Designing a nanobody against fish interleukin-8

The target is interleukin-8 from a teleost fish, a chemokine of the kind that draws immune cells to inflamed tissue.

Target sequence: MCLKLESRVIPQNSLRSVEIFPKGSHCKNTEVIAGLVSGEKICLNPQTMWVKKLIRFIEKKEKMIRKA

The binder is a nanobody of 118 residues, with the starting sequence: QVQLVETGGGLVQPGGSLKLSCAASGSSVSFYNMGWYRQAPGKQRELVATMDVLGGIYSEDSVKGRFTISRDNAKNTVYLQMNSLKPEDTAVYYCNAADFYPIFRDYWGQGTQVTVSS

Predicted structure:
Amino acid sequence: MCLKLESRVIPQNSLRSVEIFPKGSHCKNTEVIAGLVSGEKICLNPQTMWVKKLIRFIEKKEKMIRKA
Amino acid sequence: QVQLVETGGGLVQPGGSLKLSCAASGSSVSFYNMGWYRQAPGKQRELVATMDVLGGIYSEDSVKGRFTISRDNAKNTVYLQMNSLKPEDTAVYYCNAADFYPIFRDYWGQGTQVTVSS
């Protein structure tokens, strides 16, 4: 799926979507795909600290959405 | 869904300071990329400063060092401290809350006027 990973911090106000595809039988590695305001989609490096923080934020938000 | 109300605008002399407030209701400011934008008459609305959900702060070059965005989660409020104000800072200032998950959606306040004039 992802051929190249972006390791640099992406300005968060540039984000329009984030999709997380967990590691599993179909993918060796977790893939995190960000959609930008430009319409571009990029693969984020899940080993970087800022992406790990982003994943944790999304997980927290999912819990809040489900309780609502 | 979040509702945003800006306050703190007014008339100020060059070199002066103002602190804008963006009070949020309906949802926590901590769930959004928060931003301040401004629009002068006859111009396009432009980004001034942002604070993202991870705590990252960005400011445009024209205001860097003079304007500081901050957040008080207990009051559910975001601020813009504006120092060393110049006539070119005159604009209506808008607060923005941007939600990028699960789908993109953003919310705007009605704005507060800042006028920098002798």

The site combines two parts of the target: the stretch from P11 to V18, which passes through a helical turn into a strand, and the helical surface from W50 to I65. The nanobody meets it with its three binding loops, CDR1, CDR2 and CDR3. Numbering runs sequentially along each chain, with no antibody numbering scheme.

Every structure here, and every verdict on binding, comes from computation rather than measurement. Each candidate mutates the binder and is compared with the parent sequence, the best design up to that point.

1. Does T50V improve complementarity with the target? Prediction: no, binding is unchanged. T50 in CDR2 rests against target N13. Valine, similar in shape but lacking the hydroxyl, makes no steady contact here, which suggests that the threonine contributes little. The starting design remains the parent sequence.

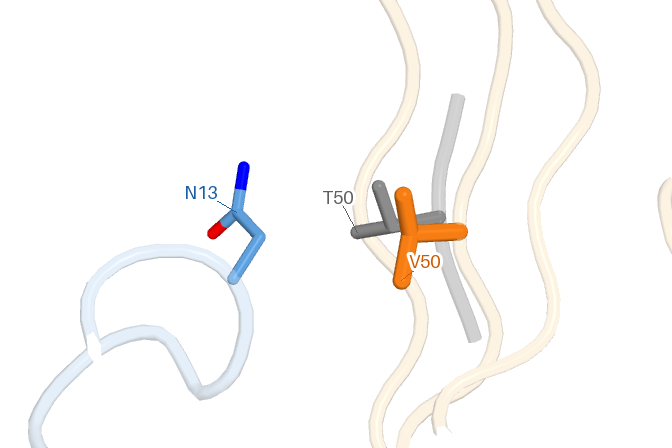
T50V beside target N13, with the old side chain in gray, the new one in orange and target residues in blue. In every panel, a dashed line is a polar contact in that particular model; a bond that most other predictions lack is treated as absent in the text.

2. If we introduce D52G+F100V, should we expect the binder to improve? Prediction: no, expect a decline. In the parent, D52 in CDR2 touches target Q12, while F100 in CDR3 lies among target L15, R16, V18, L54 and F57. The candidate cannot be placed reliably on the target. Both mutations remove side-chain bulk, and either could be responsible.

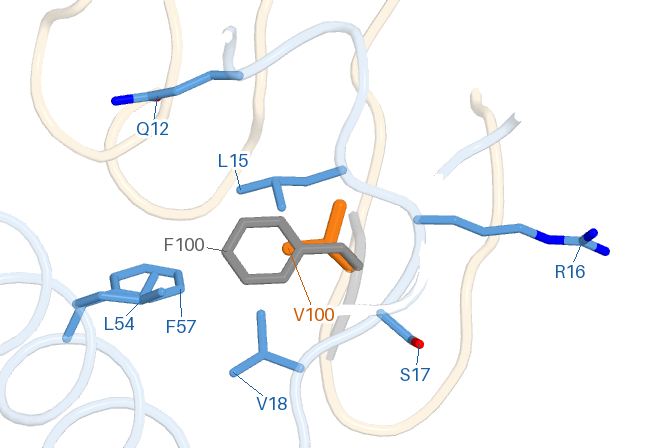
F100V with target L15, R16, V18, L54 and F57.

3. Can the F31M+F104W variant out-bind the parent sequence? Prediction: no, it ties. F31 in CDR1 touches target M64, and the flexible methionine also reaches F57 and K61. In CDR3, tryptophan keeps the contact of F104 with target R16 and adds L15. The wider contact brings no net gain, so neither mutation is kept.

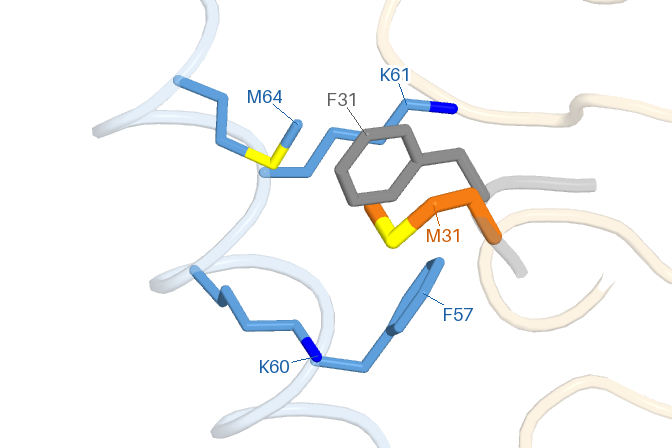
F31M with target F57, K60, K61 and M64.

4. Does the D52N+F104L variant hold the target more tightly? Prediction: seemingly not; its grip loosens. Asparagine removes the charge beside target Q12, and leucine replaces the aromatic ring that lay against target R16. No trustworthy model of the complex emerges, so we cannot tell which change matters.

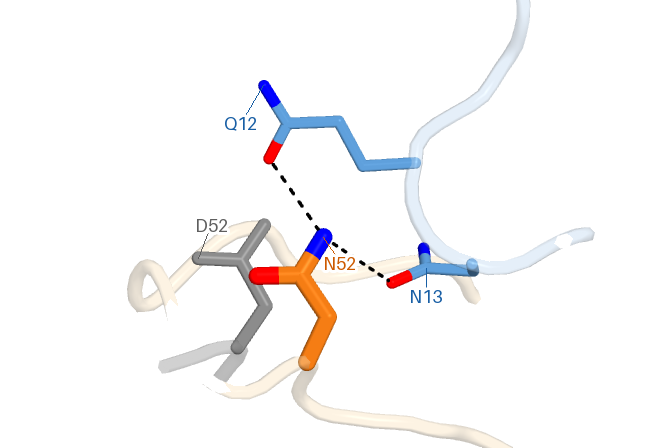
D52N near target Q12 and N13.

5. Does F31D+F100R give a better fit at the interface? Prediction: no, binding worsens greatly. Both phenylalanines meet nonpolar surface, F31 at target M64 and F100 around target L15, V18 and F57. The candidate's position is uncertain, but burying charges there would probably be costly, and an arginine might also be repelled by target R16.

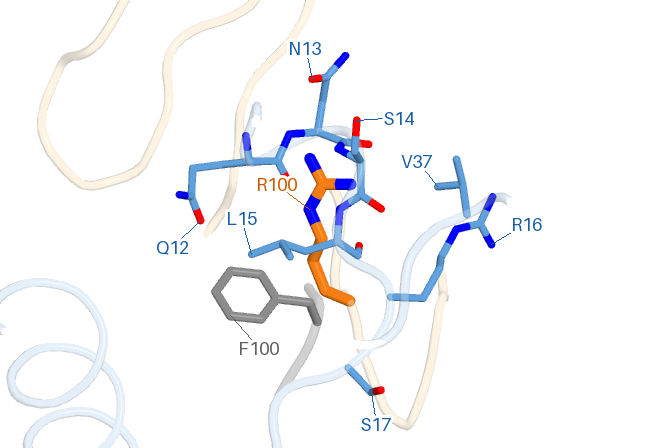
F100R near target L15, R16 and S17, with the variant laid onto the parent's pose.

6. With F31L+L54Y, should we expect a better binder? Prediction: no, expect a decline. Leucine replaces the ring touching target M64, while tyrosine enlarges the binder's L54, a CDR2 residue resting on target K53 and L54. Lost contact or crowding could be the cause, but with no dependable placement both remain guesses.

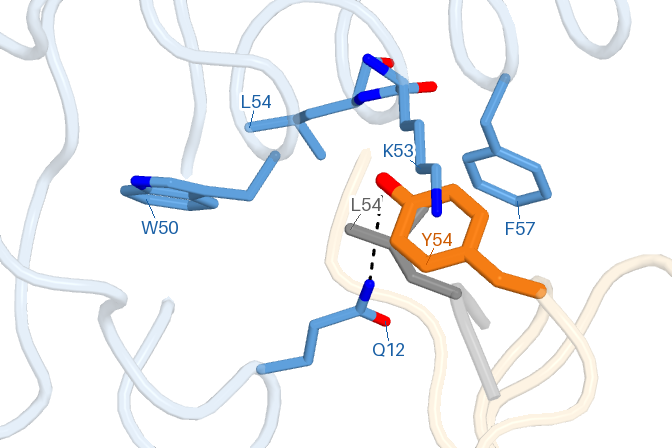
L54Y with target W50, K53, L54 and F57.

7. Can N33D+L54E out-bind the parent sequence? Prediction: no, it falls far short. N33 in CDR1 hydrogen-bonds to the backbone of target Q12, and aspartate lacks the amide's ability to donate such a bond. Glutamate puts a charge where the binder's leucine met the target helix. Either could hurt, despite the positive target K53 nearby, though the model settles on no convincing arrangement.

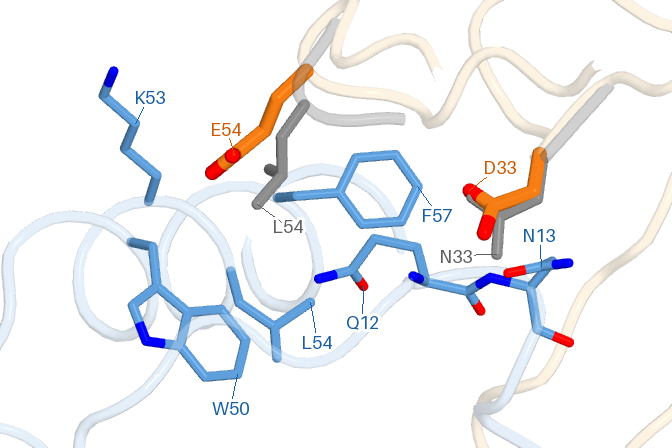
N33D+L54E near target Q12, N13, K53 and L54, with the variant laid onto the parent's pose.

8. Does the F31W+A98I variant grip the target more tightly? Prediction: seemingly yes. Where phenylalanine touches only target M64, tryptophan spreads across F57, K60, K61 and M64. A broad ring suits this surface, since lysines have long nonpolar stems. In CDR3, A98 has no steady contact, and isoleucine just grazes target N13 and L15. The pair shares the credit, and this candidate becomes the parent sequence.

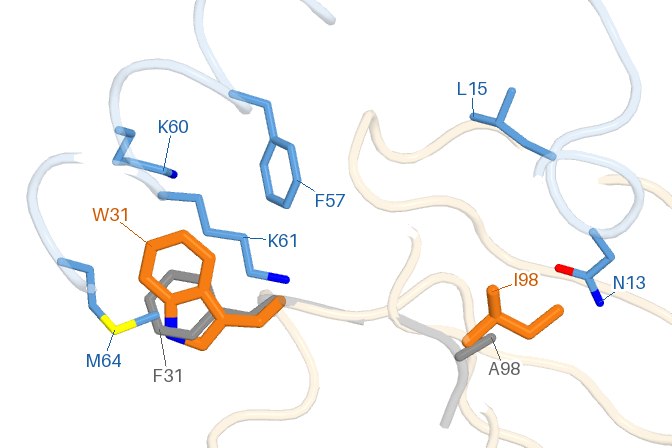
F31W+A98I with target N13, L15, F57, K60, K61 and M64.

9. Does F100V alone improve complementarity? Prediction: no, binding worsens. Valine only brushes target L15, R16, S17 and V18, and loses the helix residues L54 and F57. Binder Y101 gains contact with target K61, without making up the difference. The phenyl ring appears to bridge both parts of the site, a span too wide for valine.

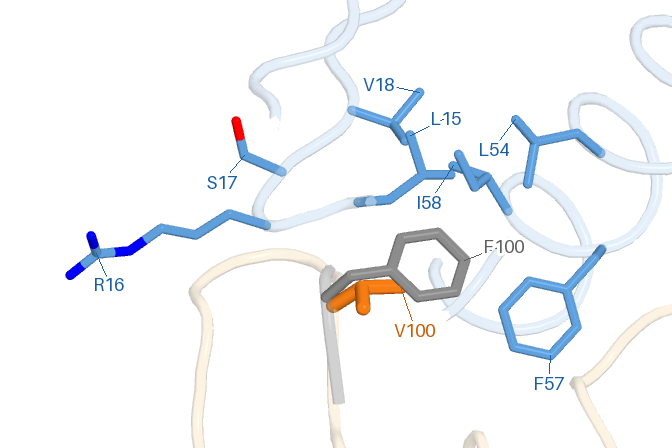
F100V with target L15, R16, S17, V18, L54 and F57.

10. If we introduce W31Y, should we expect improvement? Prediction: no, expect a decline. Tyrosine retains target M64 but gives up F57, K60 and K61. This single mutation shows that being aromatic is not enough here; the breadth of tryptophan's fused rings probably matters.

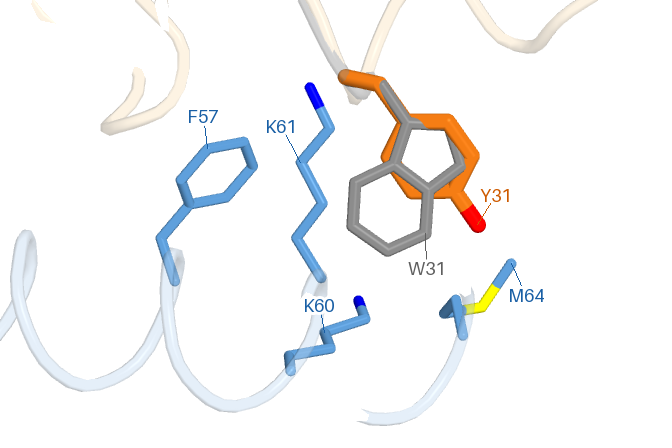
W31Y with target F57, K60, K61 and M64.

11. Can the D52G+L54S variant out-bind the parent sequence? Prediction: no, it falls short. Glycine keeps only a faint contact with target Q12. Serine still touches target K53 and L54 and adds a hydrogen bond to Q12, while binder F100 loses target R16. The new bond apparently does not pay for shrinking both CDR2 side chains.

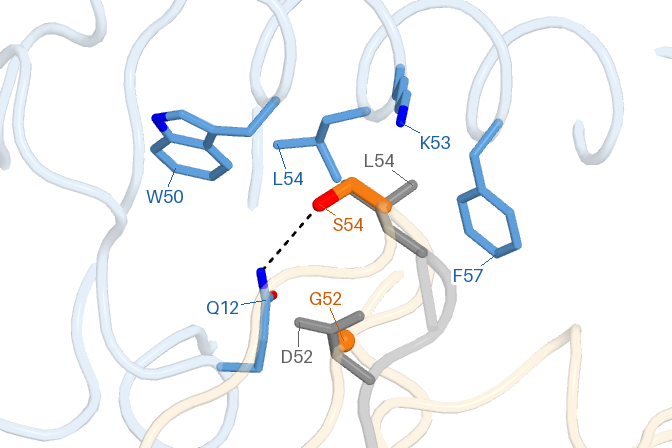
D52G+L54S with target Q12, W50, K53, L54 and F57.

12. Does the F104S variant hold on more tightly? Prediction: seemingly not; its grip stays similar. Serine trades the ring's contact with target R16 for a hydrogen bond to that residue's backbone. Binder L47 now touches target N13, binder I98 meets R16, and binder F100 forms a backbone hydrogen bond with V18, but binder N33 loses its bond to Q12. Gains and losses seem to cancel, and F104 stays.

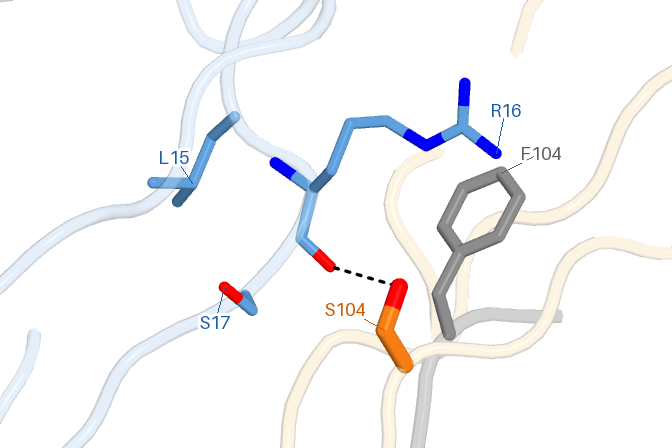
F104S with target L15, R16 and S17.

13. Does F104D make the interface more complementary? Prediction: no, binding worsens. Aspartate keeps contact with target R16 and forms a salt bridge to it, as does binder D106. Binder W31 and F100 also gain backbone hydrogen bonds, to target K61 and V18 respectively. These contacts do not explain the decline; perhaps pulling the charges out of water costs more than pairing them returns.

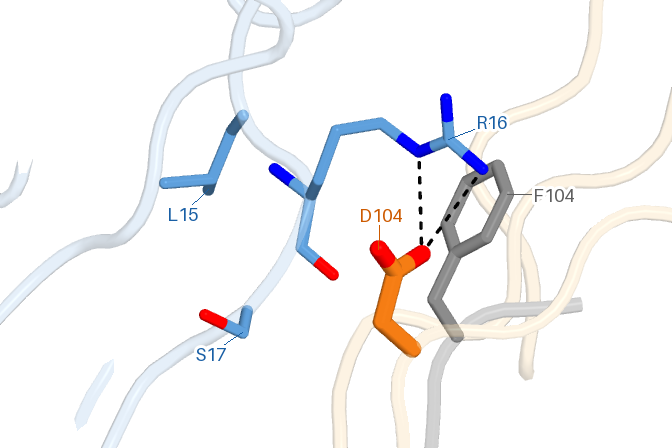
F104D with target L15, R16 and S17.

14. Should we expect F100M+Y101F to improve the binder? Prediction: no, expect a decline. Methionine keeps target L15 and V18 but loses R16, L54 and F57. Next along CDR3, phenylalanine touches target I58, K61, E62 and I65 and preserves the backbone bond to K61, but cannot make tyrosine's hydrogen bond to E62. Either loss may contribute.

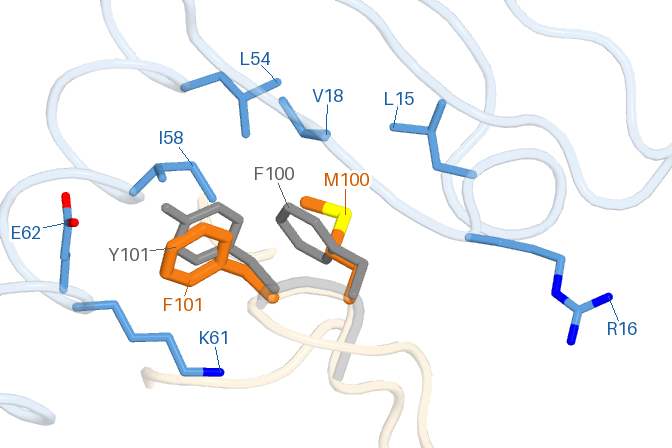
F100M+Y101F with target L15, R16, V18, L54, I58, K61 and E62.

15. Can W31F+D106S out-bind the parent sequence? Prediction: no, it falls short. Phenylalanine touches target F57 and M64 but lets go of K60 and K61. Position 106 in CDR3 has no steady target contact with either side chain. The smaller ring is the likelier cause, echoing W31Y, although an indirect effect of D106S is possible.

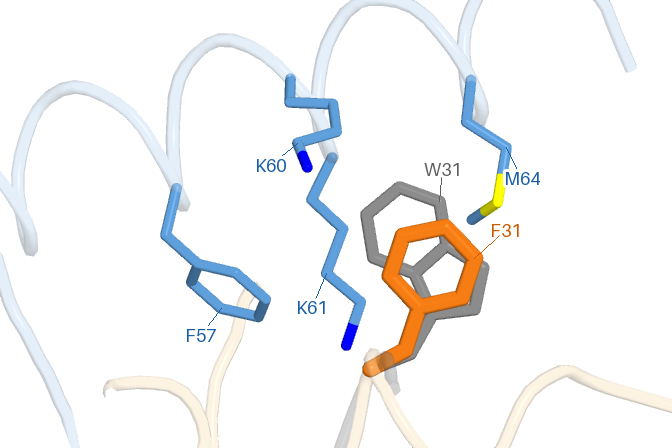
W31F with target F57, K60, K61 and M64.

16. Does the D52G+Y101I variant hold the target more firmly? Prediction: seemingly not; its grip loosens. Glycine only skims target Q12. Isoleucine touches target I58 and K61 but lacks tyrosine's hydrogen bonds to K61 and E62. Binder F100 also loses target F57, and binder P102 loses I65. New backbone bonds, from binder W31 to target K61 and binder V53 and L54 to Q12, apparently cannot compensate.

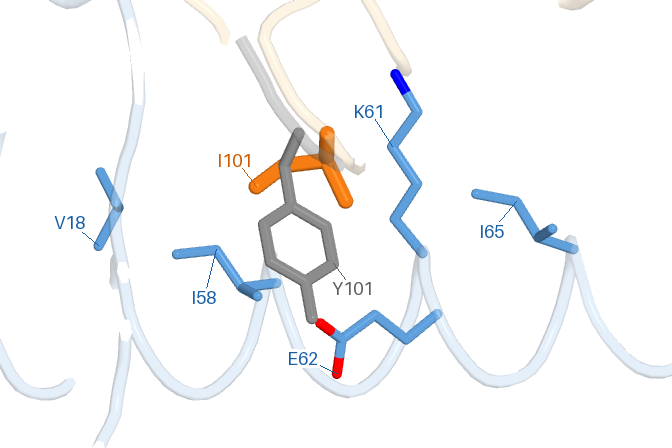
Y101I with target V18, I58, K61, E62 and I65.

17. Does T50V+D52E improve complementarity with the target? Prediction: yes, binding improves. Valine here keeps the contact with target N13. Aspartate merely touches Q12, whereas the longer glutamate also reaches P11 and hydrogen-bonds to the backbone of Q12 and N13, as suits a carboxylate facing backbone amides. Binder N33 gains contact with N13, and binder L54 with Q12. T50V was neutral in an earlier parent, which points toward glutamate, though D52E is untested alone. Both mutations enter the parent sequence.

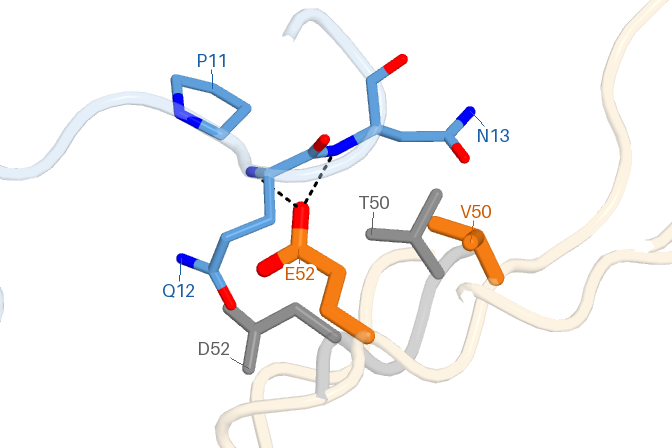
T50V+D52E with target P11, Q12 and N13.

18. If we introduce D99S, should we expect the binder to improve? Prediction: yes, improvement expected. D99 in CDR3 forms a salt bridge with target K61. Serine makes a hydrogen bond to that lysine instead, and binder V53 gains contact with target Q12. The contacts alone do not explain the gain, but a small neutral side chain may be easier to bury. The mutation is kept.

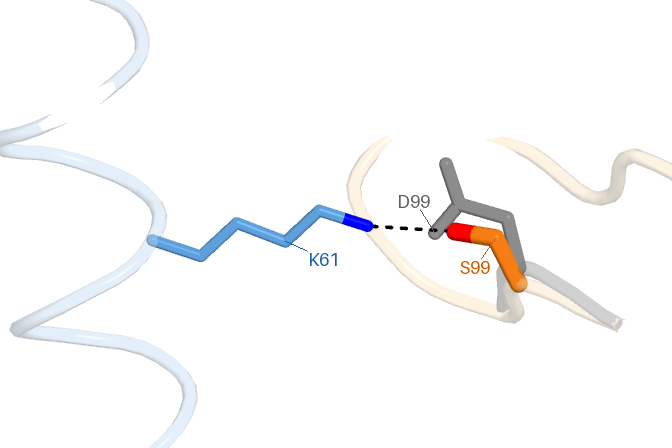
D99S with target K61.

The best design overall carries F31W+T50V+D52E+A98I+D99S. It is predicted to bind far better than the start, and its interface is modelled with confidence.

Final sequence: QVQLVETGGGLVQPGGSLKLSCAASGSSVSWYNMGWYRQAPGKQRELVAVMEVLGGIYSEDSVKGRFTISRDNAKNTVYLQMNSLKPEDTAVYYCNAISFYPIFRDYWGQGTQVTVSS

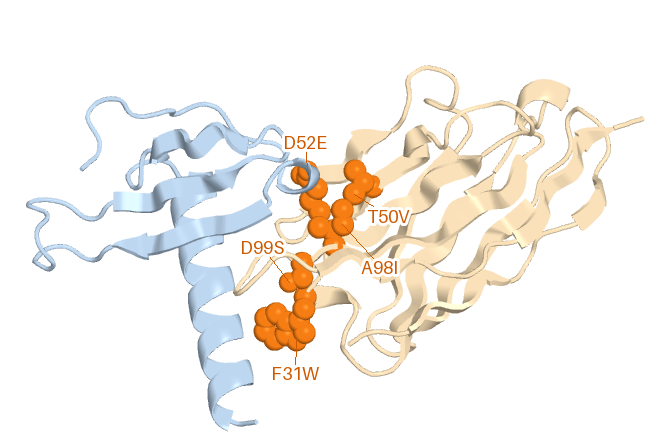
The final complex, with the target in pale blue, the binder in pale orange and side chains that differ from the start as orange spheres.

What does this target want from a binder? Along its helix, the predictions favor large aromatic side chains. Tryptophan at binder position 31 covers target F57, K60, K61 and M64, and phenylalanine at 100 links the helix to L15, R16 and V18. Tyrosine at 101 rests on I58 and bonds to K61 and E62, although it was only ever replaced alongside another mutation. At 99, serine is favored over aspartate as a partner for K61.

Around target P11 to N13, the predictions favor hydrogen bonds to the backbone, supplied by binder N33 and E52, with framework Y37 also bonding to N13. The binder's V50, V53 and L54 provide nonpolar contact nearby. Position 104 is more forgiving, accepting serine as readily as phenylalanine.

The predictions argue against smaller side chains at 31 and 100, and against aspartate at 104. Combinations that put glycine at 52, or charges at 31 and 100 or at 33 and 54, also fare poorly. Above all, a salt bridge is no guarantee: at both target R16 and K61, a neutral partner is predicted to do better than aspartate.